The target is a ribosomal subunit interface protein from Moraxellaceae, possibly a single domain of it. The site is an exposed stretch of β-sheet, with its adjoining loops and a neighboring helix.

Target sequence: MNIEVRTDNHIEGTARMIEYVRDQLKSEFSRYSERVTHIEVHFSDENADKGGDQDKRCAIEARAAGLKPMAVTNKASSVDLALDGAIEKLHHMFEHSLDKLNDHRHETRPNWDELVPEEE

Starting design, an 88-residue minibinder: QLLIVYIIYEIKNPKARERVRNRLSKVAREIFKEMGVEIKEFEVDEGYPFLQVRVVTKGKVDKKELERRLEEKGFDVDIPMFNRLYNQ

Here is the predicted structure of the unmutated complex.
Amino acid sequence: MNIEVRTDNHIEGTARMIEYVRDQLKSEFSRYSERVTHIEVHFSDENADKGGDQDKRCAIEARAAGLKPMAVTNKASSVDLALDGAIEKLHHMFEHSLDKLNDHRHETRPNWDELVPEEE
Amino acid sequence: QLLIVYIIYEIKNPKARERVRNRLSKVAREIFKEMGVEIKEFEVDEGYPFLQVRVVTKGKVDKKELERRLEEKGFDVDIPMFNRLYNQ
């Protein structure tokens, strides 16, 4: 799993912060580690001139084997909160994409045993 | 240099999903043409409850202008952008 973390000019991208973000993504997506090949994360402050607004933005693009690339964004009052919300959205999209793959297999070879036994 | 532009729209009415998908696709293509943006790839993918238009463009894209034009057409969207660095 290759993880890239980037910040814009308005967000301090210290080595400690970058390592924290990498560790969070590795931990949160460890169950998908065989599929996920690349994650790119961008942090920005969309209204830096305003100050005090909840406008830290986290954008994540993820690439996984057998899936089209997907992206999420989330805004929050801090980088940490923006990351947490973006991770939650990405989890939801991963589960949805995997369910679509399972539905294709069910259409090709339905698994009725889980829903209603066809034969006793 | 290639730029990957996502247009992310949260579907408010699930029953209108296909209609909104078609309209967003048409509107986005028109706006990129009006802005003079060269499109290399254009795909519309579905991630419930979101629609994602993924566009690979050549050159820069003015994010705020794209947002404003989409809002004028009734789309309040998020537009994350990524550089295609390893696709040289």

The target's sheet mixes charged residues (E40, R57, E61, R63) with nonpolar ones (A59, M70, A71, V72), while the helix presents M93. Mutations are always in the binder, and each round starts from the current lead, initially the starting design. All structures and outcomes here come from computation, and none has been measured experimentally.

## Round 1: Q52->F

Binder Q52, in strand 3, hydrogen-bonds to the backbone of target A71 and rests against target M93. Relative to the current lead, Q52->F is predicted to strongly disfavor complex formation. No reliable pose emerges. Phenylalanine is bulkier and has no side-chain hydrogen-bonding group, so it may both crowd the site and leave the target backbone without a partner.

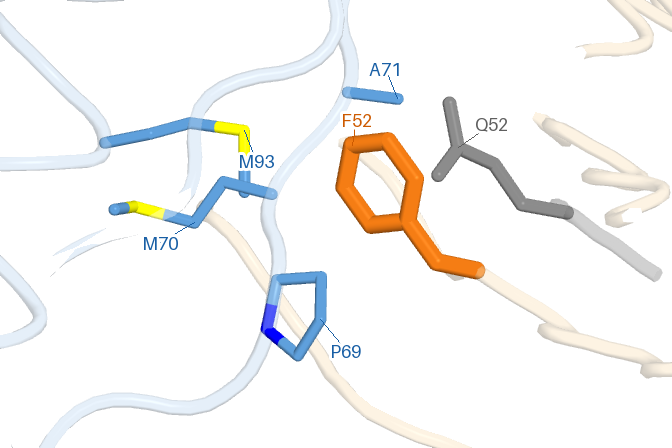
Q52->F near target P69, M70, A71 and M93, with the old side chain gray, the new one orange and target residues blue. Only one of the repeated predictions is pictured each time, with dashes for its possible hydrogen bonds; a bond that most other predictions lack is treated as absent in the text.

## Round 2: D45->N

Binder D45, in strand 2, lies against target K68 and forms a salt bridge with it. The computed call on D45->N is strongly unfavorable. The variant cannot be placed with confidence. Asparagine keeps the shape but drops the charge, which may matter in this background, though no contacts are available to confirm that.

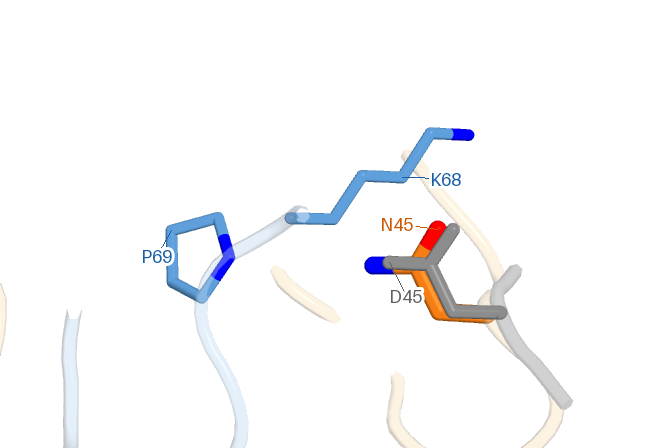
D45->N overlaid on the earlier pose, beside target K68 and P69.

## Round 3: I8->N + F82->A

Binder I8, in strand 1, contacts target V72, while F82, in strand 4, spreads across target E40, H42, A59, I60 and E61. With I8->N + F82->A, binding is expected to be much poorer. The modelled complex is unreliable. Both mutations remove nonpolar surface, a plausible cause, but their shares cannot be separated.

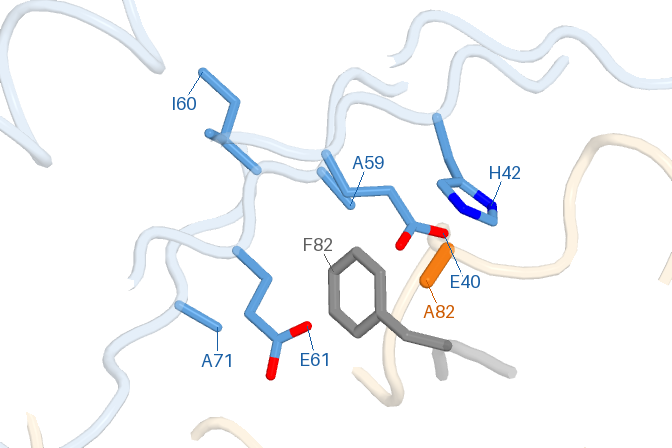
F82->A overlaid on the earlier pose, with target E40, H42, A59, I60, E61 and A71.

## Round 4: I8->V + E43->K + Q52->I + Y86->F

Binder I8 meets target V72, E43 grazes target K68, Q52 bonds to the backbone of target A71, and Y86 has no lasting contact. Set against the current lead, this variant's predicted binding is far inferior. It finds no dependable pose. Isoleucine cannot make Q52's hydrogen bond, and the new lysine might repel target K68, but no mutation is tested alone.

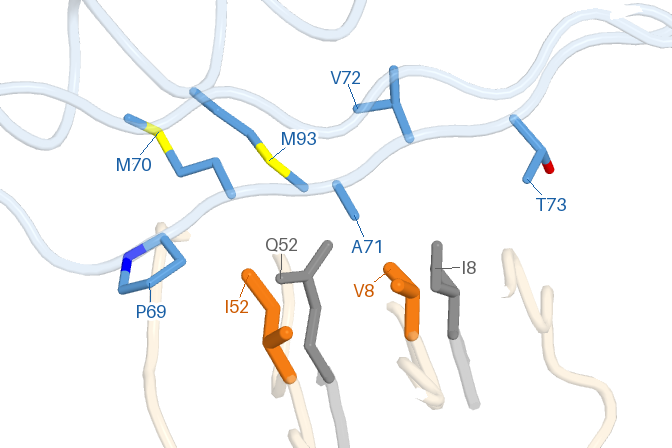
Q52->I and I8->V with target P69, M70, A71, V72, T73 and M93.

## Round 5: Y48->R + Q52->E

Binder Y48, in a loop, makes a backbone hydrogen bond to target H92, and Q52 bonds to target A71. In the model, Y48->R + Q52->E seems to disfavor complex formation sharply. The binder's placement is uncertain. Glutamate matches glutamine in size but lacks its hydrogen-bond donor, a loss shared by every replacement tried at 52. The arginine may also contribute.

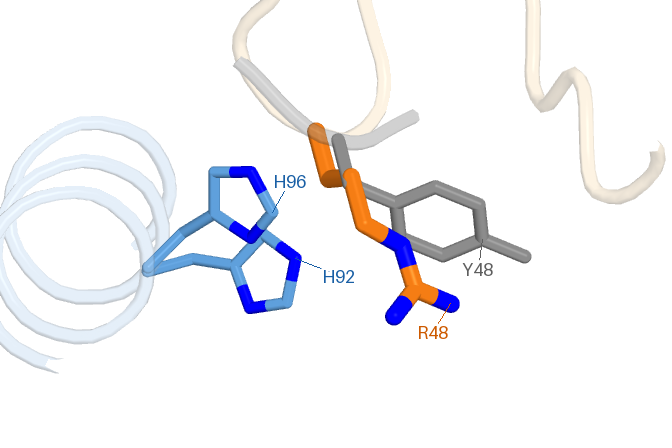
Y48->R overlaid on the earlier pose, near target H92 and H96.

## Round 6: K63->Y + P80->Q

Binder K63, in helix 2, forms a salt bridge with target E46 but also sits near the like-charged target R57. Binder P80, in a loop, leans on target T73. K63->Y + P80->Q is evaluated, and the prediction is strongly unfavorable. No trustworthy pose results. Losing the charge pair or loosening the proline-constrained loop could each be responsible.

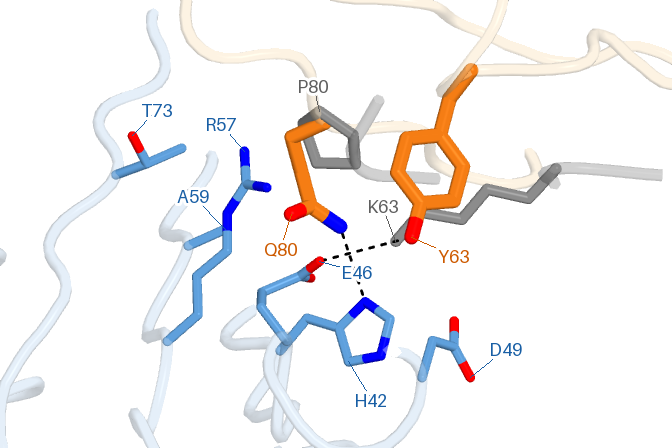
P80->Q and K63->Y with target H42, E46, D49, R57, A59 and T73.

## Round 7: I4->E + E46->Q + Y48->R + F82->I

Binder I4 brushes target E61 and R63, and binder E46 brushes target H96 and K100. Binder Y48 bonds to target H92, and F82 covers the sheet around target A59. With these mutations, predicted binding is poorer.

The binder adopts a different pose, in which its E4 pairs with target K89, its R48 only skims target R63 and P69, and its Q46 and I82 make no stable contact. The new salt bridge apparently does not make up for the original interface.

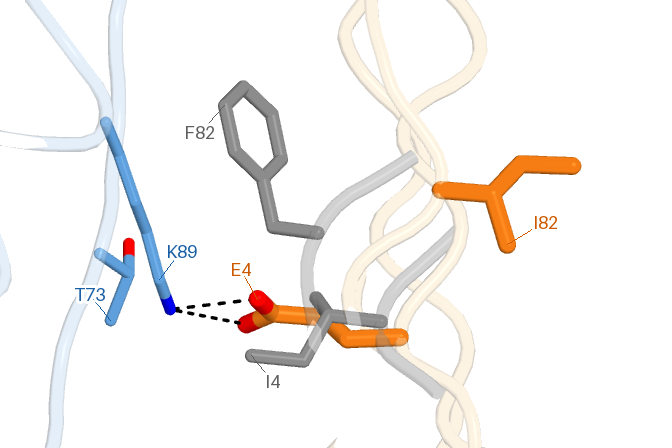
F82->I and I4->E with target T73 and K89, the old binder overlaid on the new pose.

## Round 8: K63->E + P80->W

Binder K63 lies between target E46 and R57, and P80 touches target T73. Compared with the current lead, the K63->E + P80->W variant has inferior modelled binding.

Binder E63 pairs with target R57 but now faces the like charge of target E46. Binder W80 reaches target H42, A59, I60, E61 and A71, overlapping the patch used by F82. The pose shifts, and although binder V79's position, still isoleucine here, gains a backbone bond to target R57, binder D78 loses its salt bridge there and Q52 leaves target M93. The larger ring may displace existing contacts as it adds its own.

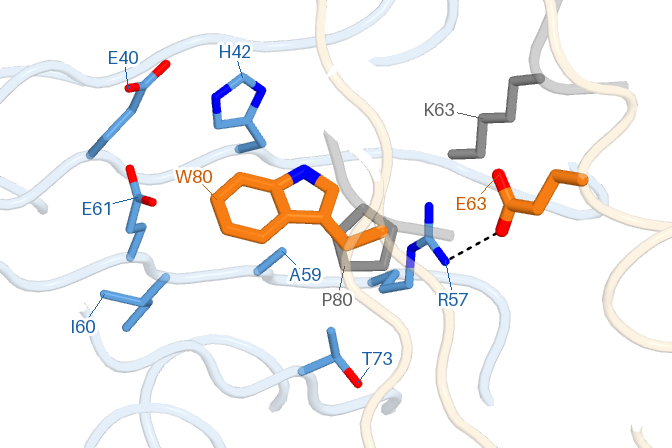
P80->W and K63->E with target E40, H42, R57, A59, I60, E61 and T73.

## Round 9: S25->A + D45->N + F50->Y + I79->V

Of these binder residues, only D45 has a steady contact, its pairing with target K68. Together, the mutations are predicted to favor complex formation, and the variant becomes the current lead.

Binder N45 still lies against target K68 and now hydrogen-bonds to the backbone of target P69. Binder Y50 lightly touches target K89 and M93, while A25 and V79 stay out of contact. Elsewhere, binder R54 gains a salt bridge to target E61, at the price of nearing target R63, and binder D78 loses its hydrogen bond to target T73. D45->N fared badly alone, so its effect evidently depends on the accompanying mutations.

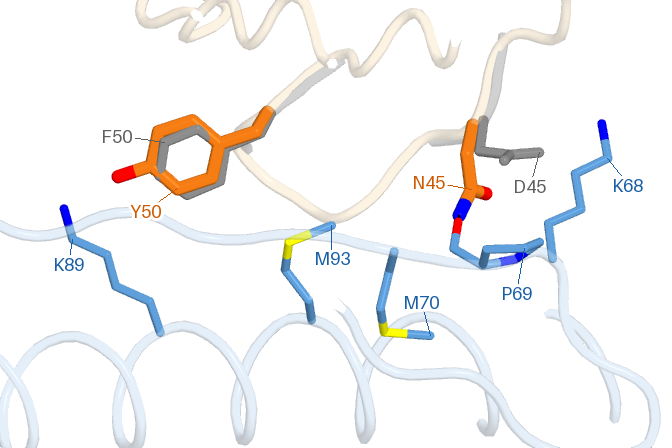
D45->N and F50->Y with target K68, P69, M70, K89 and M93, the old binder overlaid on the new pose.

## Round 10: G47->F

Binder G47, at the end of strand 2, makes only glancing contact with target M93 and H96. The computed call on G47->F is favorable, and it is carried forward.

The ring settles against target K68, P69, M70 and M93. The pose shifts, and binder N45 gives up its bond to target P69. Phenylalanine probably fills space that glycine left empty between the target's sheet and helix, where flexible methionines suit an aromatic partner.

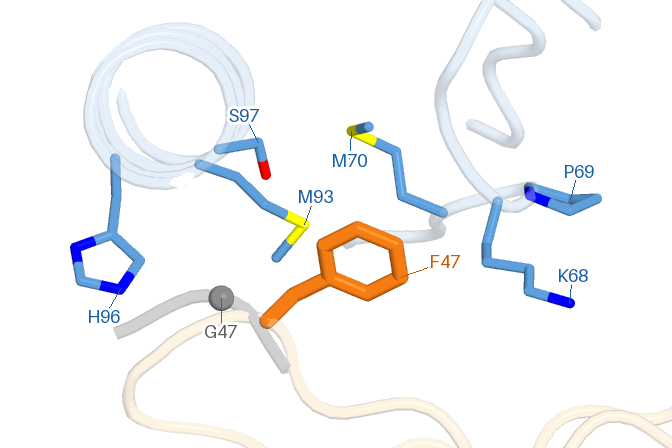
G47->F with target K68, P69, M70, M93, H96 and S97.

## Round 11: R19->Q + N22->S + E46->L + Y50->R

In the current lead, binder R19 forms a salt bridge with target E118, N22 has no persistent contact, E46 grazes target K100 and R109, and Y50 now rests on target M93. With these mutations, binding is expected to be much poorer. No credible pose is found. Arginine at 50 trades a ring for a positive charge near target K89, a possible cause, though the lost salt bridge could also count.

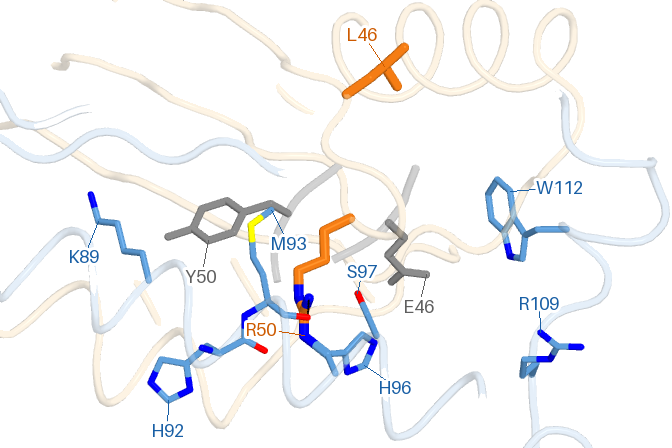
Y50->R and E46->L with target K89, H92, M93, H96, S97, R109 and W112.

## Round 12: K40->V

Binder K40, in strand 2, has no regular contact with the target. Set against the current lead, K40->V is about indistinguishable in predicted binding and is not kept. Valine also stays clear of the target, which probably explains the tolerance, although binder Y6 slips off target M70.

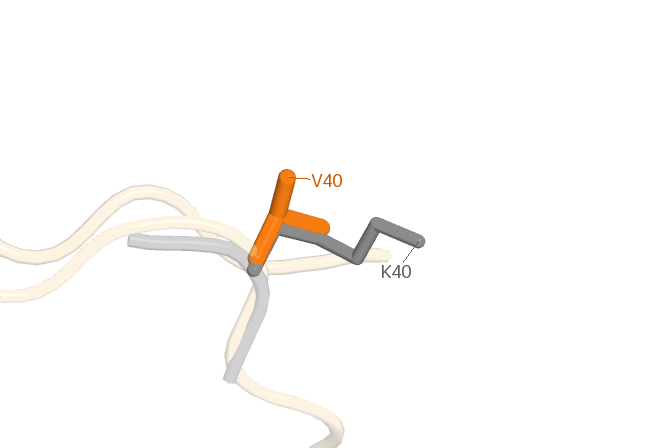
K40->V, with no target residue close enough to be drawn.

## Round 13: N22->Y

Binder N22, in helix 1, does not consistently touch the target. N22->Y seems to leave modelled complex formation essentially unaffected, and the current lead stands. Tyrosine finds no lasting partner either, suggesting that a ring helps only where there is a surface to receive it.

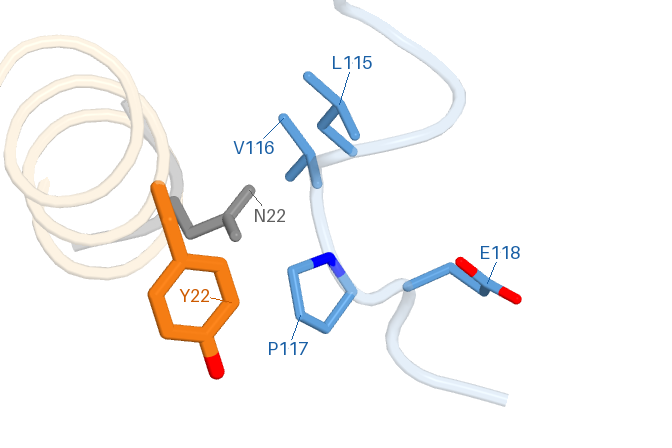
N22->Y near target L115, V116, P117 and E118.

## Round 14: R21->M + N83->P

Binder R21, in helix 1, makes no steady contact, and N83, in strand 4, just reaches target R6 and E40. R21->M + N83->P is evaluated, and the prediction is favorable, making it the current lead.

Binder M21 remains out of contact, and P83 only brushes target E40 and H42. As the pose shifts, however, binder F82 picks up packing against target H42 and R84 forms salt bridges with target E40 and E61, while Y6 loses target M70. Proline may restrain the backbone in a shape that presents its neighbors well, but a role for M21 cannot be excluded.

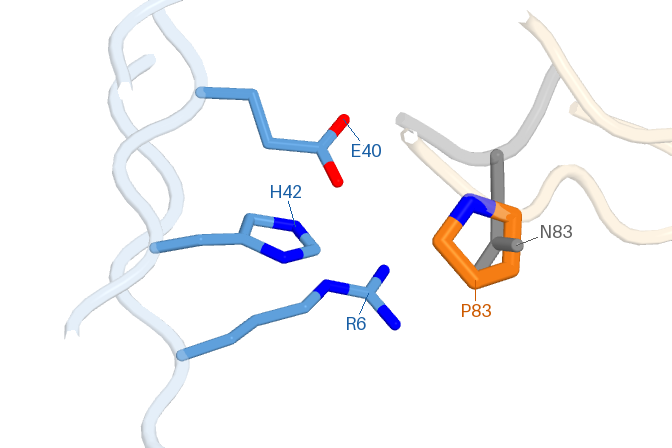
N83->P with target R6, E40 and H42.

## Round 15: D78->S

Binder D78, in a loop, forms a salt bridge with target R57 and again hydrogen-bonds to target T73. If D78->S is made, predicted binding is comparable, so aspartate stays. Serine keeps only a faint touch on target T73, while binder F47 gains packing on target K68. The salt bridge appears dispensable, perhaps because water competes well for these charges.

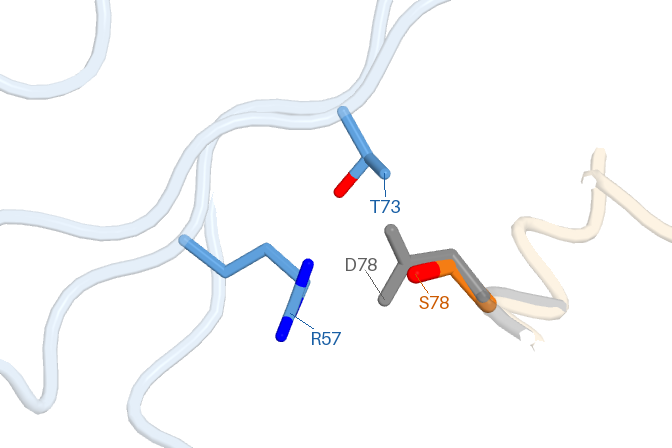
D78->S with target R57 and T73.

## Round 16: F47->L + Y50->R + R54->K + M81->E

Binder F47 sits on target M70 and M93, and Y50 on target M93. Binder R54 pairs with target E61 and lies against target P69, while M81 grazes target H42. Against the current lead, this variant's computed binding is far inferior. Its pose cannot be assigned reliably. Removing both rings from target M93 is a plausible cause, and Y50->R recurs from round 11, but neither is isolated.

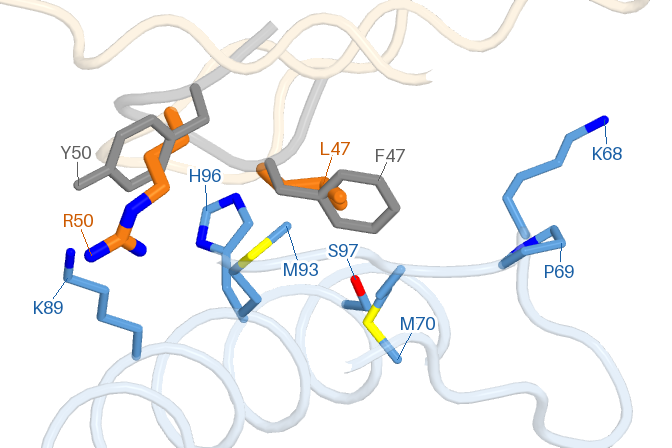
F47->L and Y50->R with target K68, P69, M70, K89, M93, H96 and S97.

## What the predictions favor

The best design comes from round 14 and carries R21->M + S25->A + D45->N + G47->F + F50->Y + I79->V + N83->P. Its modelled interface is confident, and its predicted binding is far better than the starting design's.

Final sequence: QLLIVYIIYEIKNPKARERVMNRLAKVAREIFKEMGVEIKEFEVNEFYPYLQVRVVTKGKVDKKELERRLEEKGFDVDVPMFPRLYNQ

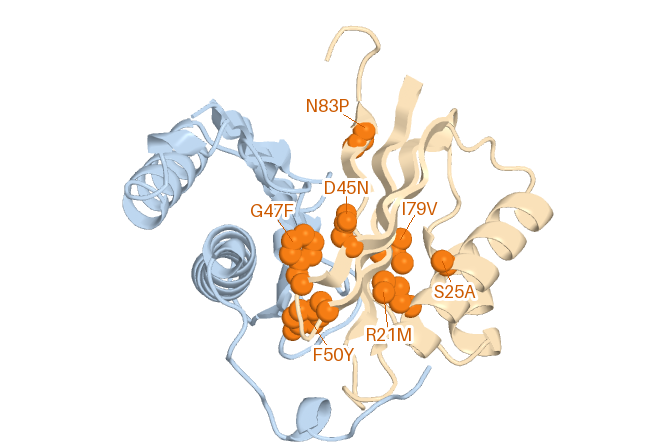
The final complex, with the target pale blue, the binder pale orange and side chains that differ from the start as orange spheres.

The predictions favor aromatic cover on both sides of the site. Binder F47 and Y50 meet target M93, with F47 also on target M70 and Y48 against target H96, while binder F82 covers the sheet around target A59. G47->F is the only gain traced to a single mutation.

Between these patches, the models favor glutamine at binder 52, bonded to the backbone of target A71, alongside binder I8 on target A71 and V72 and binder Y6 bonded to target E61. Binder arginines at 54 and 84 pair with target E61, and R84 also with target E40. Prolines at binder 80 and 83 may help shape the backbone around F82. Binder positions 22, 40 and 78 tolerate the changes tried, while asparagine at 45 depends on context.

The predictions argue against replacing binder Q52. Less firmly, because these changes came in combinations, they also argue against shrinking F82, enlarging P80 or putting arginine at binder 48 or 50.